Biochemist: The target is a bacterial transposase, possibly just one domain of it: MSGNRPHYGRWPQHDFTSLKKLRPQSVTSRIQPGSDVIVCAEMDEQWGYVGAKSRQRWLFYAYDRLRKTVVAHVFGERTMATLGRLMSLLSPFDVVIWMTDGWPLYESRLKGKLHVISKRYTQRIERLNLNLRQHLARLGRKSLSFSKSVELHDKVIGHYLNIKHYQ

The starting minibinder is: MLSREFRKEAVEMILNAAKELGFSKRKIEAFKIILEDFMDEFDDEEFLRIAKDIAEFLDRYSKRKGRYVRRFRRLLRRYRRRNR

Co-folded model of the target and the binder:
Amino acid sequence: MSGNRPHYGRWPQHDFTSLKKLRPQSVTSRIQPGSDVIVCAEMDEQWGYVGAKSRQRWLFYAYDRLRKTVVAHVFGERTMATLGRLMSLLSPFDVVIWMTDGWPLYESRLKGKLHVISKRYTQRIERLNLNLRQHLARLGRKSLSFSKSVELHDKVIGHYLNIKHYQ
Amino acid sequence: MLSREFRKEAVEMILNAAKELGFSKRKIEAFKIILEDFMDEFDDEEFLRIAKDIAEFLDRYSKRKGRYVRRFRRLLRRYRRRNR
């Protein structure tokens, strides 16, 4: 009777086995690399953690500004290696303009590309970051053992991105 | 304060530069689309910086150092003199 169910389906308390079976993709199926152009790819990283806040797990992602969809994501430490993995996922795409904040690693990795640095994120990216943060907070409150597993952390976020953006 | 007319002139300068450099029609159309989006989304300071950044990028393909950045700066100076 209540309308308090999560927006993107059910997250059952007793279904960790189902969550572990998830194999969410890290790259969108909505954009075809050989035929579609990404006019402006915005990249950002979002702080996260697994278990304790000292166990940081960053989410890096690229967002197609005009299509309003996430293109690809990776998880890791806030390092050039993690950003490099994201760039490898993006390499098949034809990106015209890259947009980021002023973090020096973006400038280093995007050397030679058309790279625009913005002092603020668009409302679309801010809304995405807020929705992800709220979604994670709801899941953490419902299952403490979920919030302590790197595998489940990554799969839940990846599943959300698959439903919302990639499929 | 930049007028919409100045912003359109800056966009036209960038598109013409890309055409001069032989960029594909597809890439030129991408520049047009995103610069028009930026005209609506960003304030004057950000728009000017972005336009300058694009001109700097195009200069990497130019045989003359700084050609398109100087062209952009001349456009901006002319506009500022008219609108004092």

Structural biologist: Every structure and every shift in binding discussed here is a computed prediction, not a measurement.

Biochemist: What does F38→D do in the binder's second helix?

Structural biologist: It comes out behind the starting design in the prediction. F38 rests against the target's R65 and M99. Aspartate forms a salt bridge with R65 but gives up M99, and the binder's D37 loses its own bridge to R65. The new charge pair probably cannot repay the lost nonpolar contact.

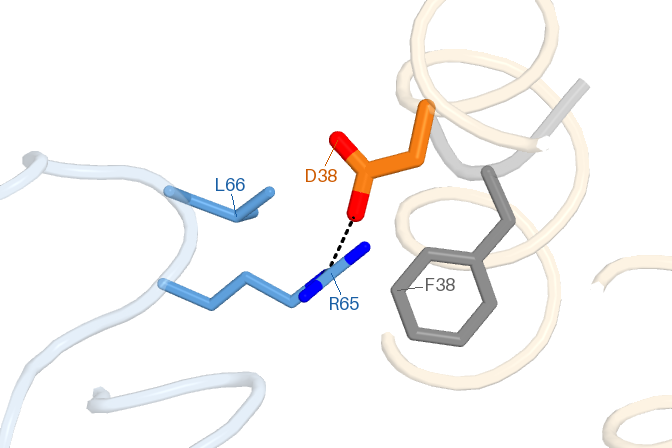
F38→D near target R65 and L66, with the old binder overlaid on the new pose, the old side chain gray, the new one orange and target residues blue. Throughout, dashed lines are the polar contacts of just the one model drawn; only those that persist from model to model count as bonds in the text.

Biochemist: How about D37→F/E46→K?

Structural biologist: That variant falls far behind in the prediction. It removes the salt bridge from D37 to target R65 and the hydrogen bond from E46, in helix 3, to target S118. No reliable pose emerges, so I can't describe new contacts or divide the blame.

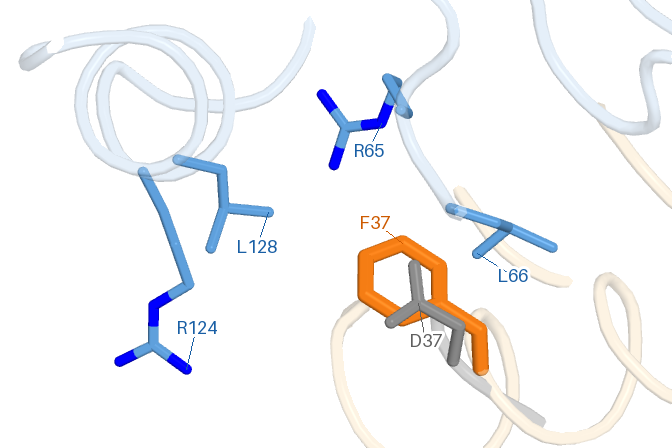
D37→F with target R65, L66, R124 and L128.

Biochemist: And E45→R, in helix 3?

Structural biologist: Predicted stability is essentially unchanged. Neither side chain keeps a consistent contact with the target, which may be why reversing the charge is tolerated. The starting design remains the running best.

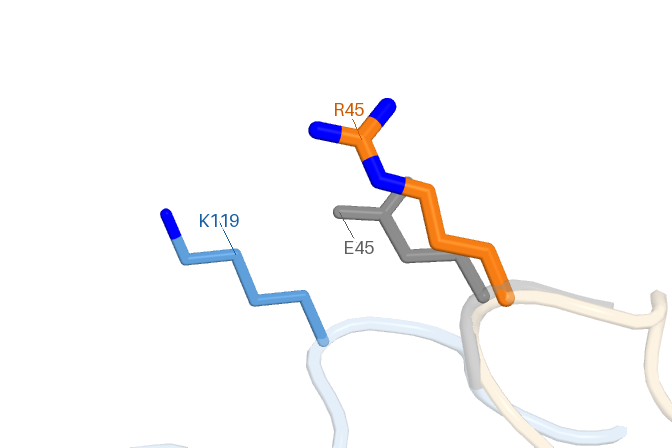
E45→R with target K119.

Biochemist: What happens with A30→S/D37→N in helix 2?

Structural biologist: The pair is predicted to destabilize the complex. Serine keeps alanine's contact with target V39 and adds V96, but neutral asparagine loses the R65 salt bridge and only grazes L66. The binder's R26 also drops a hydrogen bond to the backbone of target S35, while its E41 gains a bridge to target R124. I suspect the lost D37 charge, though neither mutation is isolated.

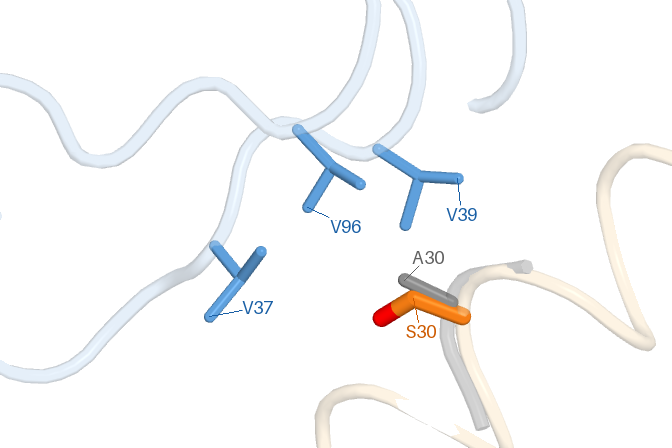
A30→S with target V37, V39 and V96.

Biochemist: What about E46→R alone?

Structural biologist: In the prediction, it comes out behind. Arginine trades the hydrogen bond with target S118 for one with Y121, and lies against Y121 and K119. That puts its positive charge close to the lysine's, and repulsion may outweigh the new contacts.

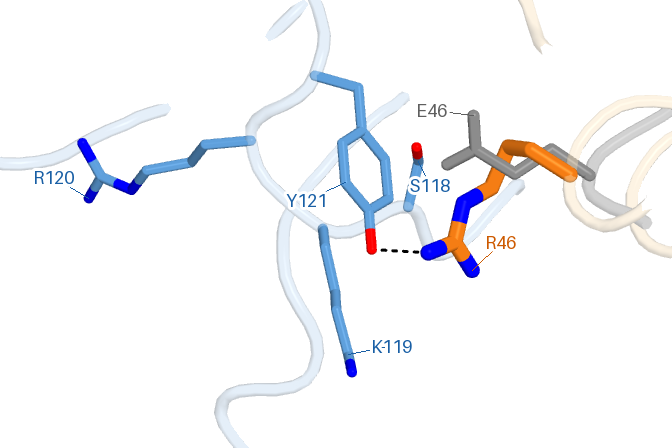
E46→R with target S118, K119, R120 and Y121.

Biochemist: How does K27→Y fare, in helix 2?

Structural biologist: It is predicted to destabilize the complex. The lysine only brushes target V96, and tyrosine finds no lasting partner. So small a contact change doesn't explain the result.

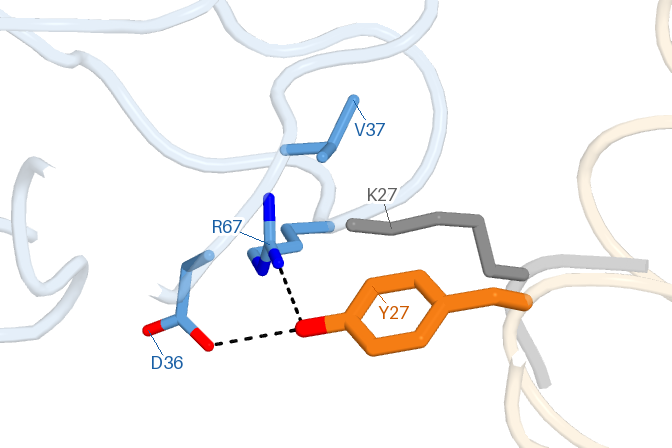
K27→Y near target D36, V37 and R67, with the old binder overlaid on the new pose.

Biochemist: And D53→A, in helix 3?

Structural biologist: It comes out level in the prediction. Aspartate skims the target stretch from L114 to I117, and alanine still skims L114 and V116, so the acid apparently contributes little. The starting design stays the running best.

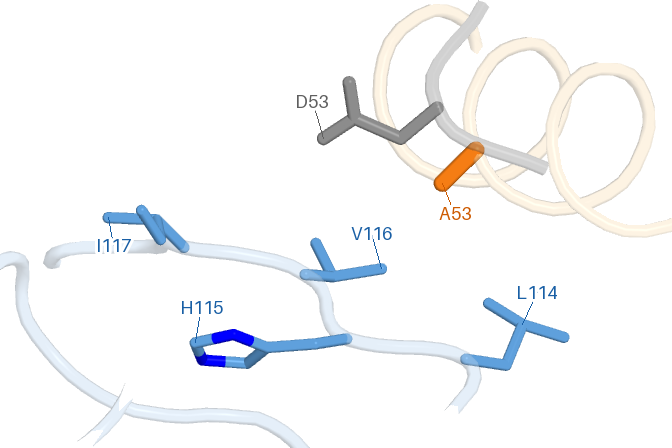
D53→A with target L114, H115, V116 and I117.

Biochemist: What does D53→Q/F57→Y do in that helix?

Structural biologist: This variant comes out ahead in the prediction and becomes the running best. Glutamine hydrogen-bonds to the backbone of target I117, in a strand that aspartate hardly reached. Tyrosine sits against target K113 and L114 as phenylalanine did, while the binder's I33 leaves target L66. The longer, neutral amide is a plausible source of the gain, but the mutations arrive together.

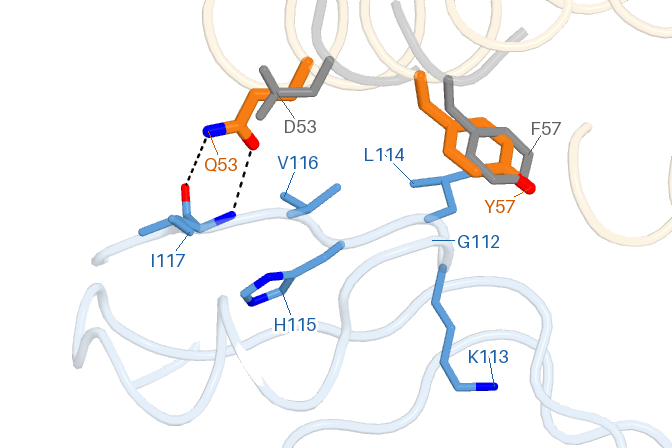
D53→Q/F57→Y with the target stretch from G112 to I117.

Biochemist: From there, what about Y57→I?

Structural biologist: The predicted complex is about as stable as before, so Y57 stays. Isoleucine keeps target L114 and exchanges K113 for H115, and the binder's Y61 also reaches L114. Position 57 seems able to cover that leucine without an aromatic ring.

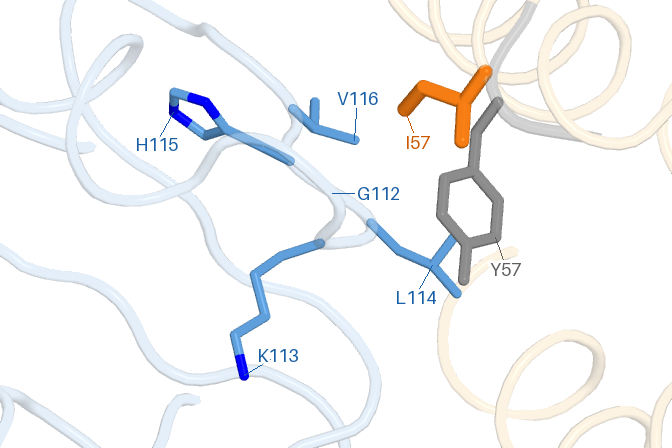
Y57→I with the target stretch from G112 to V116.

Biochemist: And K19→R/F42→Y?

Structural biologist: Together they are predicted to stabilize the complex, and both join the running best. Position 19, in helix 1, has no persistent target contact with either side chain. In the loop after helix 2, F42 leans on target M99, whereas tyrosine lightly touches R65, M99, S118 and R120. Its hydroxyl might suit those polar neighbours, but such faint contacts don't account for the gain or single out either mutation.

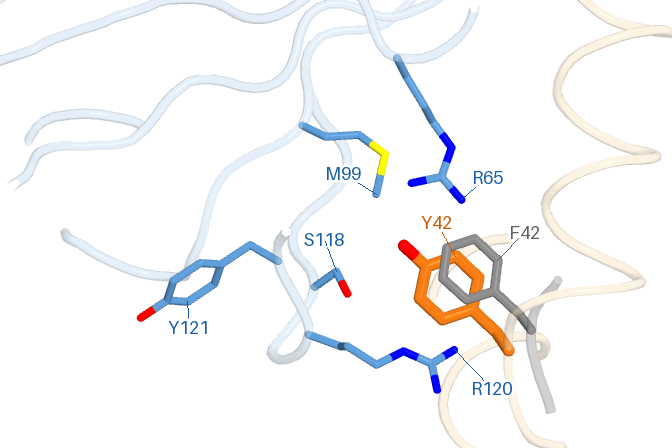
F42→Y with target R65, M99, S118, R120 and Y121.

Biochemist: How does E41→L do, in helix 2?

Structural biologist: The prediction puts it behind the running best. Glutamate sits loosely by target R65 and R124, and leucine just as loosely by R65 and R120. An acid may suit these arginines better even without a firm salt bridge. The binder's F31 also loses target V96, while its I34 gains R65.

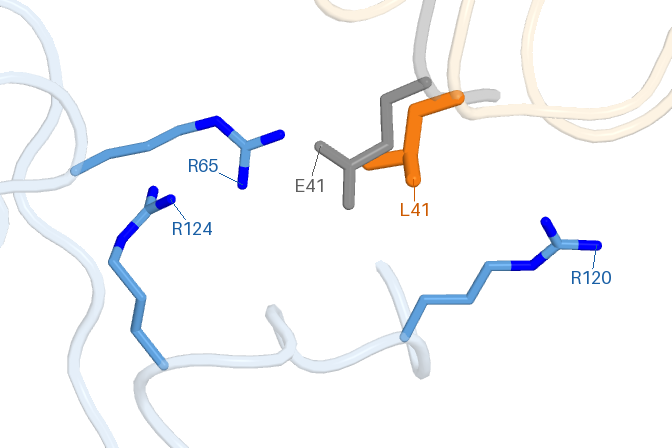
E41→L with target R65, R120 and R124.

Biochemist: What about M39→K/Y42→F?

Structural biologist: That is predicted to destabilize the complex greatly. Phenylalanine settles back against target M99, and position 39, in helix 2, makes no stable target contact before or after. Other helix 2 contacts rearrange: despite some nonpolar gains, D37 loses its bridge to target R65, F38 loses M99 and F31 loses I97. Those losses may matter, but with lysine added too, this doesn't isolate the tyrosine hydroxyl.

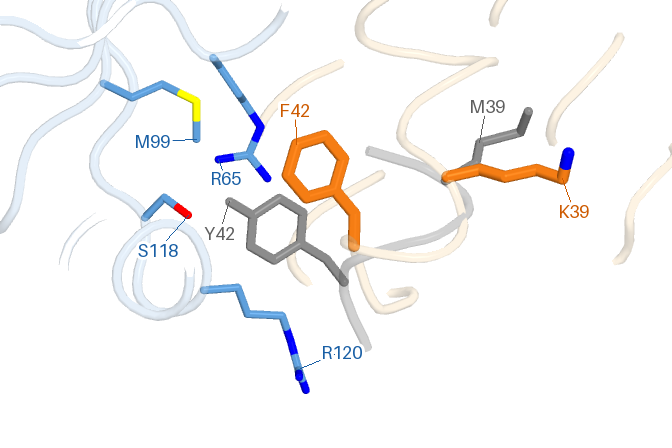
M39→K/Y42→F with target R65, M99, S118 and R120.

Biochemist: And F38→L/Q53→E?

Structural biologist: It comes out far behind in the prediction. Leucine loses the ring's contact with target M99 and scarcely meets R65. Glutamate, lacking glutamine's amide donor, loses the hydrogen bond to the backbone of target I117 and only skims H115 and V116. Either loss could contribute, and a new bridge from binder E41 to target R124 doesn't rescue the variant.

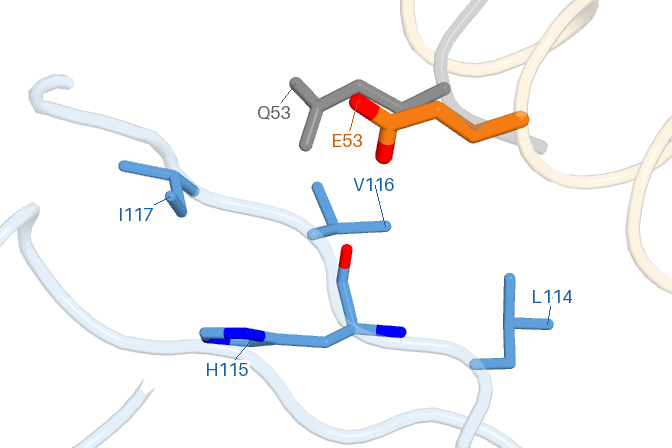
Q53→E with target L114, H115, V116 and I117.

Biochemist: What does I34→E do?

Structural biologist: A large destabilization is predicted, with no dependable pose for the variant. I34, in helix 2, nestles among target V39, C40, L66 and I97. Putting a carboxylate in that hydrophobic patch would probably strip away its water without offering a compensating partner.

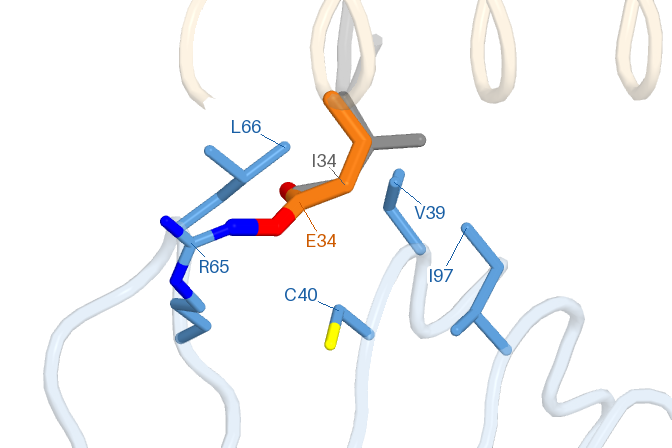
I34→E with target V39, C40, R65, L66 and I97.

Biochemist: How about R26→K, in the same helix?

Structural biologist: It comes out about even in the prediction, so R26 stays. In the running best, arginine only grazes target G34, S35 and V37, while lysine lies against V37. Either long, basic side chain seems acceptable there.

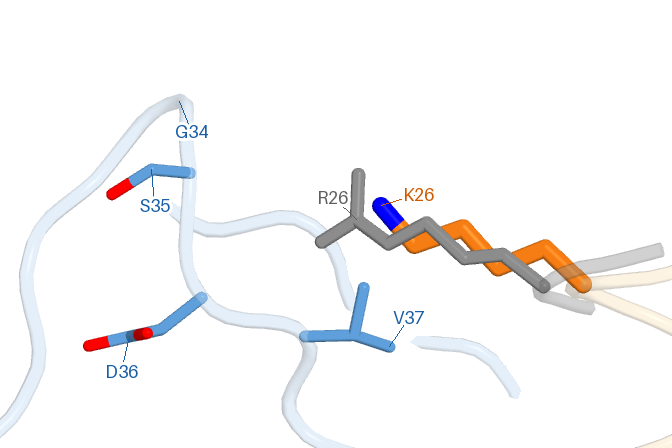
R26→K with target G34, S35, D36 and V37.

Biochemist: And F31→L, also in helix 2?

Structural biologist: It is predicted to stabilize the complex and becomes the running best. Phenylalanine contacts target V96, I97 and L114, whereas leucine just brushes L114. However, binder A30 now meets target V96, and binder E46 rests against target S118 and hydrogen-bonds to the backbone of K119. Perhaps the smaller side chain lets the helices seat better.

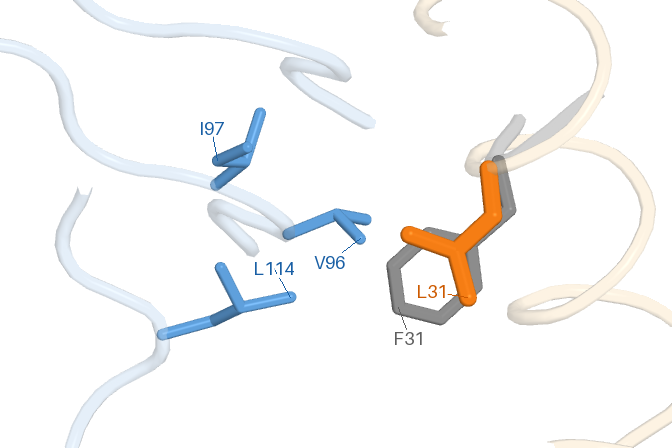
F31→L with target V96, I97 and L114.

Biochemist: Which design is best overall?

Structural biologist: The one carrying K19→R/F31→L/F42→Y/D53→Q/F57→Y, which comes out far ahead of the start in the prediction and has a confidently modelled interface.

Its sequence is: MLSREFRKEAVEMILNAARELGFSKRKIEALKIILEDFMDEYDDEEFLRIAKQIAEYLDRYSKRKGRYVRRFRRLLRRYRRRNR

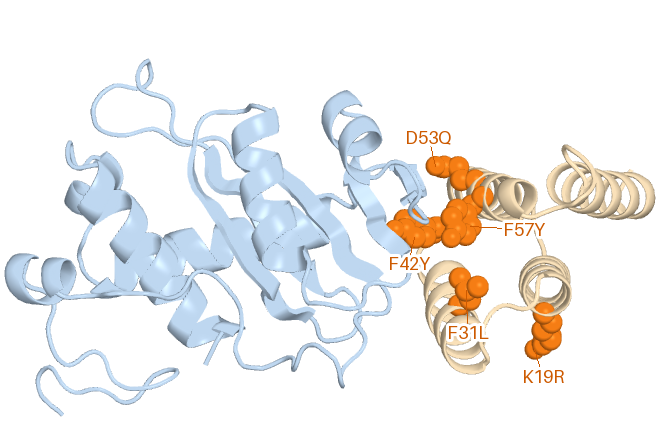
The whole final complex, with the target pale blue, the binder pale orange and side chains that differ from the start as orange spheres.

Biochemist: So what does this target want from a binder?

Structural biologist: On helix 2, the predictions favor hydrophobic I34 against target V39, C40, L66 and I97, and aromatic F38 against R65, I97 and M99. Small A30 sits beside them, and leucine is preferred to phenylalanine at 31. Target R65 is also met by a salt bridge from D37 and, in the final model, a hydrogen bond from Y42, although neither residue is changed alone.

On helix 3, the favored design covers the target stretch from K113 to K119. E46 and Q53 hydrogen-bond to its backbone, I50 and I54 rest on V116, and tyrosine or isoleucine at 57 covers L114.

The predictions argue against acids at binder positions 34 and 38, arginine at 46, leucine at 41 and tyrosine at 27. They favor keeping the hydrophobic centre intact, with acidic side chains beside the target's arginines and K119.